Fitting a minibinder to a YbhB/YbcL family protein

The surface covered by the binder lay along an exposed strand edge of the target, a YbhB/YbcL family Raf kinase inhibitor-like protein. Beside this edge was a hydrophobic patch, bordered by loops rich in acidic residues. The binder, a chain of 63 residues, met it with a helix and three strands.

Target sequence: MSEFSISSPNFNEGEEIPKKFGYKHGNETPDTYFNSVPTGTKGVALIMDDPDAMKAVGKVWVHYLMCGGWAEDADYDDRDQMILGKTDFGEIGYGGPAPPDGRHTYVFKGYALDTSLNLEEGYSKQELEDAMKGHIISEAKLTGTFST

Starting binder: MRELEEEVRRRLDESGFGELLAAFRWRHVDEDGEVETFYFVFLFENADGSRTLWIQTIRVRRR

Predicted starting complex, target first:
Amino acid sequence: MSEFSISSPNFNEGEEIPKKFGYKHGNETPDTYFNSVPTGTKGVALIMDDPDAMKAVGKVWVHYLMCGGWAEDADYDDRDQMILGKTDFGEIGYGGPAPPDGRHTYVFKGYALDTSLNLEEGYSKQELEDAMKGHIISEAKLTGTFST
Amino acid sequence: MRELEEEVRRRLDESGFGELLAAFRWRHVDEDGEVETFYFVFLFENADGSRTLWIQTIRVRRR
Repeated sequence: MSEFSISSPNFNEGEEIPKKFGYKHGNETPDTYFNSVPTGTKGVALIMDDPDAMKAVGKVWVHYLMCGGWAEDADYDDRDQMILGKTDFGEIGYGGPAPPDGRHTYVFKGYALDTSLNLEEGYSKQELEDAMKGHIISEAKLTGTFST
Repeated sequence: MRELEEEVRRRLDESGFGELLAAFRWRHVDEDGEVETFYFVFLFENADGSRTLWIQTIRVRRR
């Protein structure tokens, strides 16, 4: 079995994230793959943030928080299987890169969990991290860059 | 809606992943009610026995 990893069909590890995913350019959400999902996985989580924002605005900027579990049926149903958190933009759901001072590196951390998390929409990064404690089977990282 | 489902099916057919084990969708509407984001989640079992979860997103401006 290959090692658990996170990737995107929209950009490769370490590459510039296309402009359409930028906050001020289209704010589309990139697709993600969770590859080689471990045995026993019942849910996933994703945290996207910008550690380089620390020097610009004094904090790590949270861009995307999501978690979800899955049902085993194969039809396209509208289900509450994916729960979005509140970013540092004050919005629920993905807010793309918008670095104020050159090129920043954005970090997508993916987690394979042994449970399906039960959070209320609009949760914080801290609440997600607290809920994952003791449930993380594996974690992986994908990075991309972006400049204005 | 049917055009959105057709686009999703087209991307799925082009993916090259293995057997589809599960599929879900849900949507989120922004605070202003102007943009919908659809999340399509697919779980595949590949030929080598590994599993891939694909979260596909499609952003649609409401009218």

All structures and changes in binding described here came from computation, and none was measured.

The binder's third strand paired with the target's edge through backbone hydrogen bonds, while binder Leu53 and Ile55 both rested against target Phe34. The first two strands covered target Trp70, Met82 and Leu84, and Arg11 in the binder's helix formed a salt bridge with target Asp31. Each variant was made from, and compared with, the best design so far, called the reference. All mutations were in the binder.

1. Arg9→Tyr/Phe24→Trp had no appreciable effect on predicted binding. Position 9, in the helix, made no lasting contact with the target as either residue. On the first strand, tryptophan lay against target Trp70 as phenylalanine had. Binder Trp26 lost its contact with target Gln81 and its hydrogen bond to the backbone of target Met82. The starting design remained the reference.

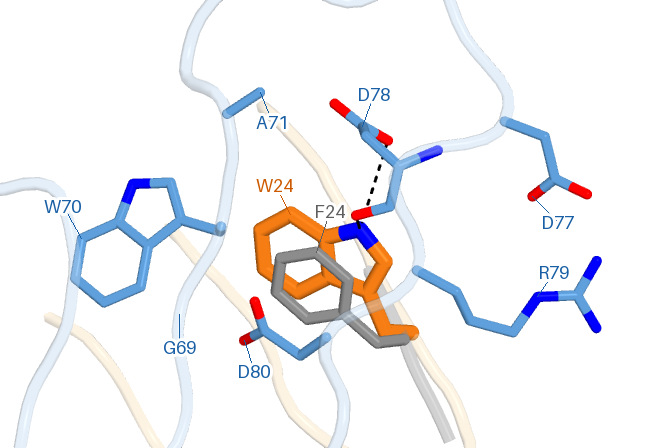
Phe24→Trp near target Trp70 and Asp80, with the old side chain in gray, the new one in orange and target residues in blue. These views use one predicted model apiece and draw its polar contacts as dashes; only those that persist from model to model count as bonds in the text.

2. For Arg51→Leu/Gln56→His, the computed consequence was that binding held. Position 51, on the third strand, bonded to target Ser36 and Val37 through its backbone, which leucine could also do. His56 added a hydrogen bond to target Asp31, while binder Trp26 and Thr57 each lost one to the target backbone. Neither mutation was kept.

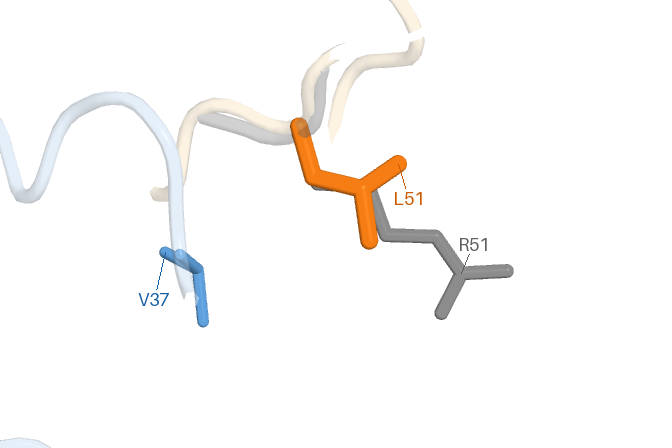
Arg51→Leu beside target Val37.

3. According to the prediction, the Phe24→Trp/Leu53→Val variant bound the target much as the reference did. Trp24 again lay against target Trp70. The shorter Val53 no longer reached target Val44, but kept the backbone bond to target Phe34 and still touched both that residue and Trp70, which apparently sufficed. The reference was unchanged.

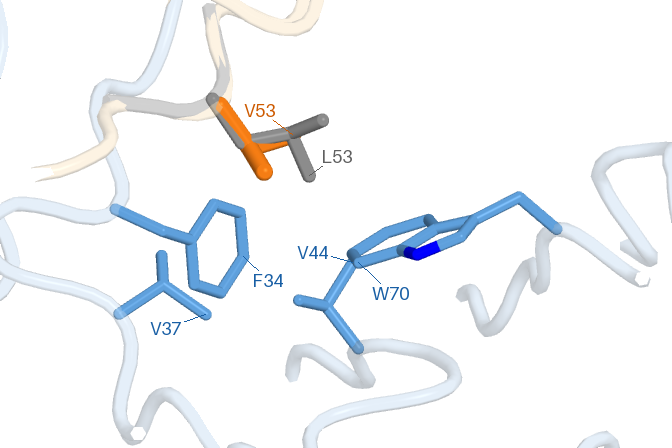
Leu53→Val among target Phe34, Val44 and Trp70.

4. In the Tyr39→Val/Leu43→Asn variant, predicted recognition of the target was far poorer than in the reference. On the second strand, Tyr39 had covered target Met82 and Leu84, and Leu43 had met target Trp70. The variant could not be placed reliably on the target, so its contacts were unknown. Shortening one side chain and making the other polar probably undermined the hydrophobic face, although their effects could not be separated. The pair was discarded.

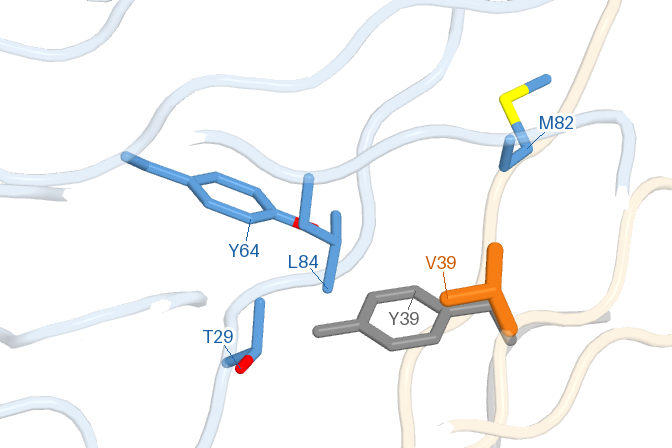
Tyr39→Val with target Tyr64, Met82 and Leu84.

5. With Phe24→Gly swapped in, the design was expected to bind about as well as the reference. Removing the ring ended this position's contact with target Trp70. That contact appeared dispensable, perhaps because binder Leu43 and Leu53 also covered the tryptophan. Phe24 was retained.

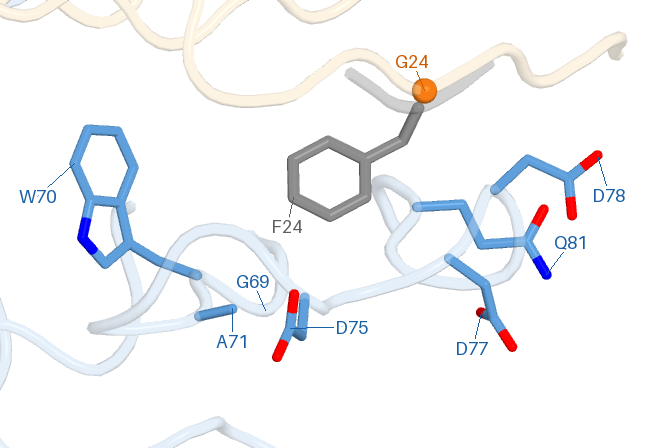
Phe24→Gly near target Trp70, Asp77 and Gln81.

6. Phe17→Glu left modelled binding essentially unchanged. Phe17, in a binder loop, had leaned against target Tyr33, whereas glutamate found no regular partner. The aromatic contact therefore seemed to contribute little, and the mutation was not carried forward.

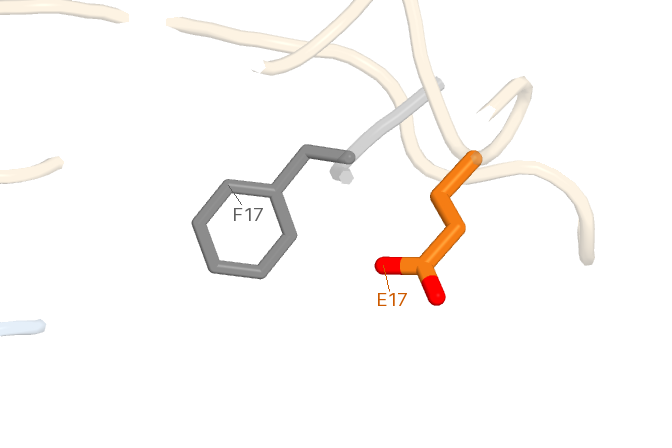
Phe17→Glu, with the old binder laid onto the new pose and no target residue near enough to draw.

7. In the case of Phe24→Leu, predicted binding held steady. Leucine only grazed target Trp70 and its neighbours, and binder Tyr39 lost contact with target Met82. Together with the glycine and tryptophan variants, this suggested that side-chain size mattered little at position 24. The starting design was still the reference.

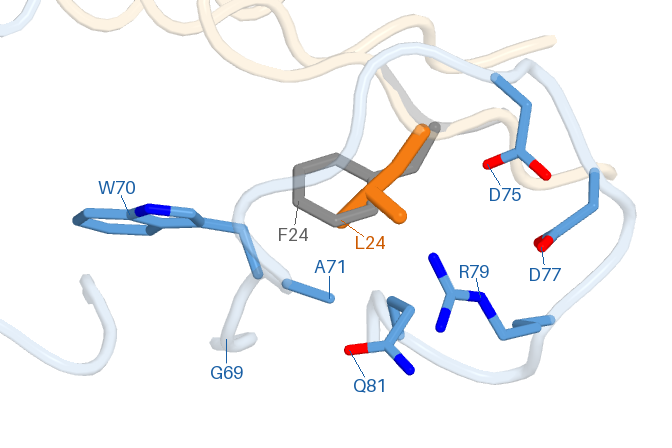
Phe24→Leu near target Gly69, Trp70 and Ala71.

8. The Trp26→His/Arg59→Lys variant was predicted to bind the target better than the reference. On the first strand, His26 preserved the hydrogen bond to the backbone of target Met82 and exchanged contact with target Gln81 for Leu84. Nearby, binder His28 gained a hydrogen bond to the backbone of target Ile92. On the third strand, Lys59 kept arginine's bond to the backbone of target Gly26 and added one to that of Asn27. The smaller side chains may have let polar groups settle closer to the target, but neither mutation was tested alone. This variant became the reference.

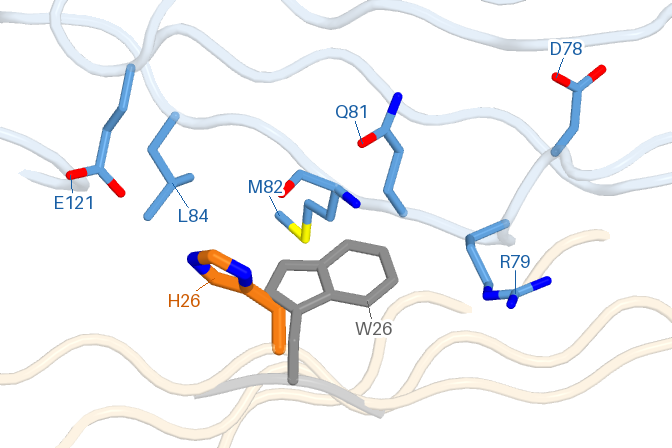
Trp26→His beside target Gln81, Met82 and Leu84.

9. In the Thr57→Ala variant, computed recognition of the target was about equal to that of the new reference. The threonine hydroxyl had formed hydrogen bonds with target Asp31 and the backbone of target Thr29. Alanine lost these but still touched Thr29 and bonded to Asp31 through its own backbone. The hydroxyl thus seemed optional, as can happen when water is an equally good partner. The mutation was not kept.

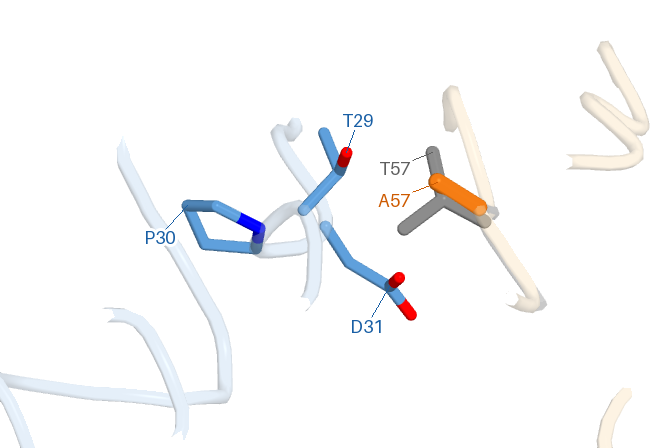
Thr57→Ala beside target Thr29, Pro30 and Asp31.

10. Swapping in Phe17→Thr/Gln56→Met gave a design expected to bind much like the reference. Thr17 lost the contact with target Tyr33, and Met56 only brushed target Asp31, against which glutamine had rested. Binder His26 left target Met82 and touched Ile92, while binder Leu21 and Tyr39 gained contacts with target Trp70 and Met66, respectively. Gains may have offset losses, and the reference stood.

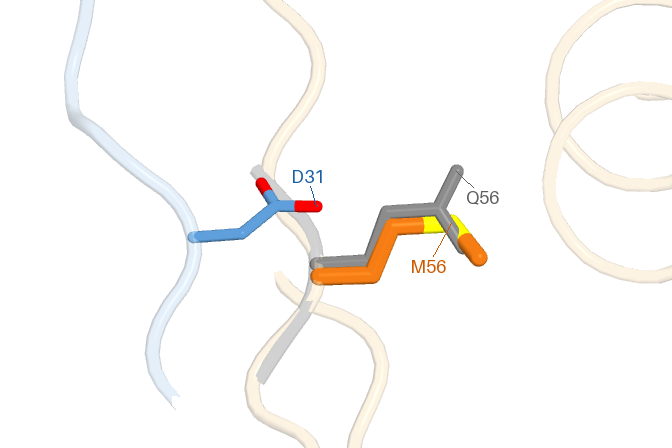
Gln56→Met beside target Asp31.

11. Leu53→Trp/Lys59→Ala weakened predicted binding. Trp53 kept leucine's partners and also reached target Gly43, Gly68 and Gly69, while Ala59 gave up the hydrogen bonds to target Gly26 and Asn27. Binder His26 also lost its bond to target Met82 and its contact with Leu84. Crowding by the large ring, removal of the lysine, or both could have been responsible; touching more residues did not ensure a better fit. Both mutations were dropped.

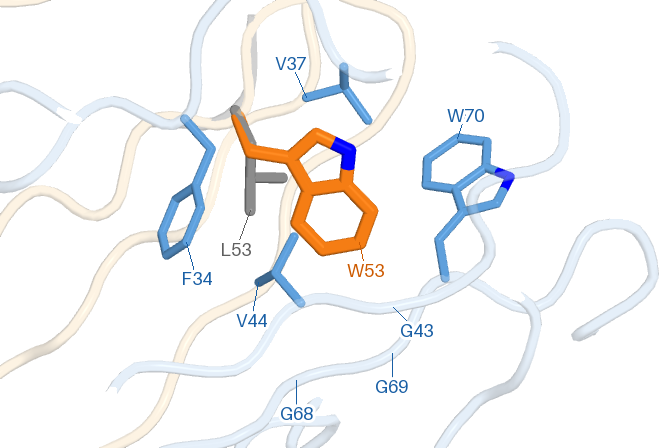
Leu53→Trp among target Phe34, Val44, Gly68 and Trp70.

12. For Ser50→Thr, the modelled result was that binding stayed level. Ser50, on the third strand, had only skimmed target Ser36, and threonine made similarly faint contact with target Ser2 and Ser36. The added methyl group seemed to have little to engage, and serine was retained.

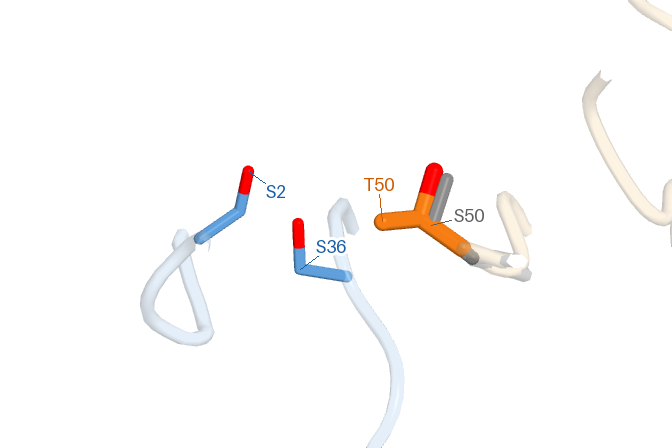
Ser50→Thr near target Ser2 and Ser36.

13. According to the prediction, the Ala22→Arg variant bound the target better than the reference. Ala22, on the first strand, had made no persistent contact, whereas the long, positively charged arginine formed a salt bridge with target Asp80. The gain probably came from pairing an unused position with an acidic residue at the rim of the site. This variant became the reference, adding Arg22 to His26 and Lys59.

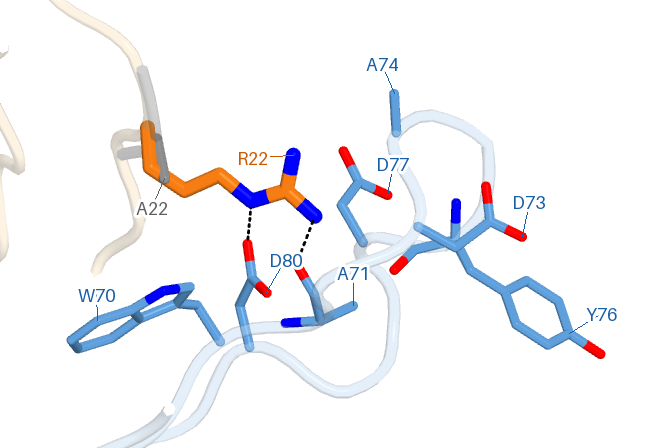
Ala22→Arg with target Trp70, Ala71 and Asp80.

14. In the Ser50→Thr/Leu53→Phe variant, recognition of the target was computed to be poorer than in the reference. Thr50 now rested against target Ser36, and Phe53 met target Phe34, Val44 and Trp70 as leucine had. Binder Ile55 gained contact with target Met82, but binder Trp54 lost its hydrogen bond to target Asp31. Since Ser50→Thr had been neutral earlier, phenylalanine was the likelier cause. The pair was rejected.

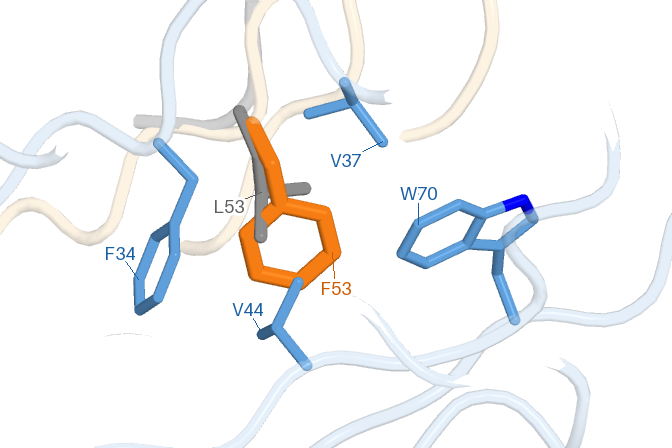
Leu53→Phe among target Phe34, Val37, Val44 and Trp70.

15. With Leu53→Phe alone swapped in, the design ended up a weaker binder in the prediction. Position 53 kept the same partners, and binder Trp54 again lost its bond to target Asp31. Phenylalanine was therefore sufficient for the loss. Its rigid ring may have displaced the strand slightly, an interpretation consistent with the tolerated valine and the poorer tryptophan variant. Leu53 stayed.

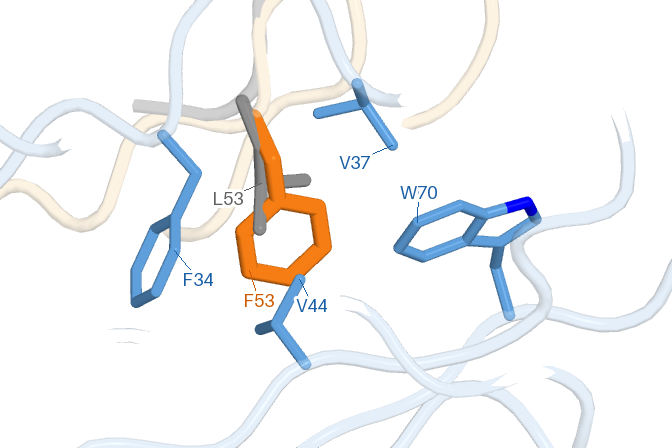
Leu53→Phe with target Phe34, Val44 and Trp70.

16. Glu19→Arg made no real difference to predicted binding. Neither side chain at this first-strand position engaged the target consistently. The contrast with Ala22→Arg suggested that added positive charge helped when it had an acidic partner within reach. The mutation was not adopted.

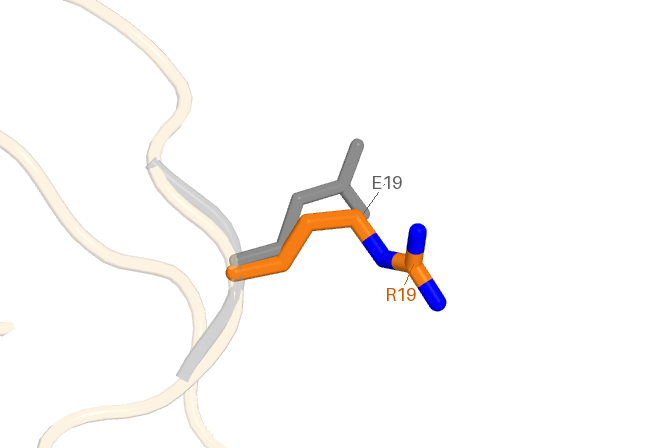
Glu19→Arg, with no target residue near enough to draw.

17. For Ile55→Val/Thr57→Ala, the predicted consequence was that binding held. Val55 preserved the backbone bond to target Thr32 and the contacts with target Phe34 and Met66, and also touched Met82. Ala57 kept its backbone bond to target Asp31. Strand pairing survived both reductions in size, which probably explained the tolerance. The reference was unchanged.

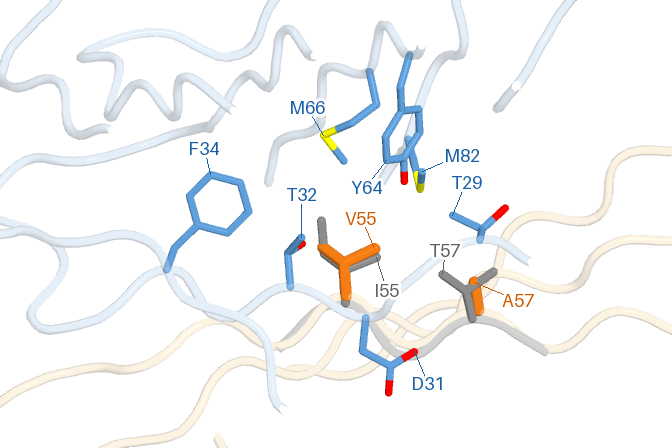
Ile55→Val/Thr57→Ala along target Thr29, Asp31, Thr32, Phe34 and Met66.

18. The Trp54→Tyr variant was predicted to bind the target far better than the reference. Like tryptophan, tyrosine at this third-strand position lay against target Tyr33 and hydrogen-bonded to target Asp31, but it also fitted closely against the aspartate. Its hydroxyl may have offered better bonding geometry than the indole nitrogen. Binder His28 lost its bond to target Ile92, and binder Lys59 its contact with target Glu28, so the contacts alone did not explain the size of the gain. The mutation was kept.

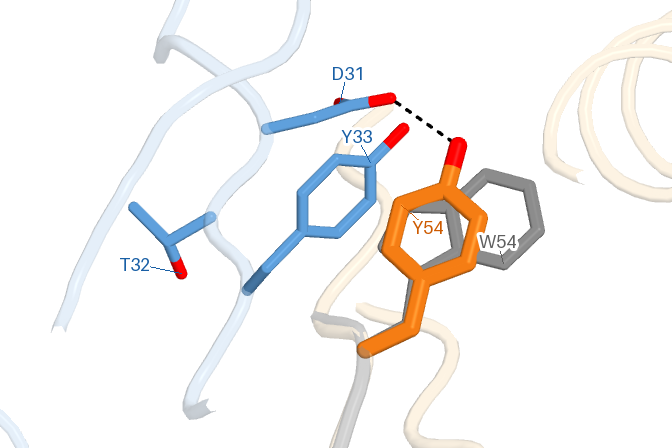
Trp54→Tyr beside target Asp31, Thr32 and Tyr33.

The best design overall carried Ala22→Arg/Trp26→His/Trp54→Tyr/Arg59→Lys. It was predicted to bind far better than the starting design, and its interface was modelled with confidence.

Final binder: MRELEEEVRRRLDESGFGELLRAFRHRHVDEDGEVETFYFVFLFENADGSRTLYIQTIKVRRR

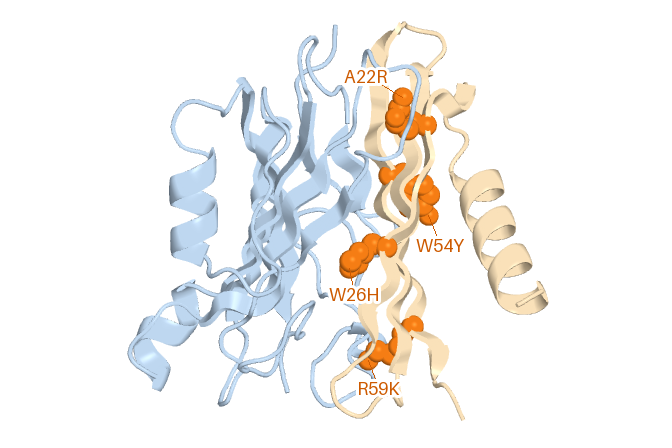
The final complex, with the target in pale blue, the binder in pale orange and side chains that differ from the start as orange spheres.

The predictions favored a binder that paired with the target's strand edge through the backbone of positions 51, 53, 55 and 57, and covered the adjacent hydrophobic patch with Tyr39, Leu43 and aliphatic side chains at 53 and 55. Around this core, they favored tyrosine at 54 against target Asp31 and Tyr33, and arginine at 22 within reach of target Asp80. Histidine at 26 and lysine at 59, both hydrogen-bonded to the target backbone, were favored as a pair. Binder positions 9, 17, 19, 24, 50 and 56 tolerated the replacements tried. The changes to avoid were an aromatic ring at 53 and the combination of a small residue at 39 with a polar one at 43.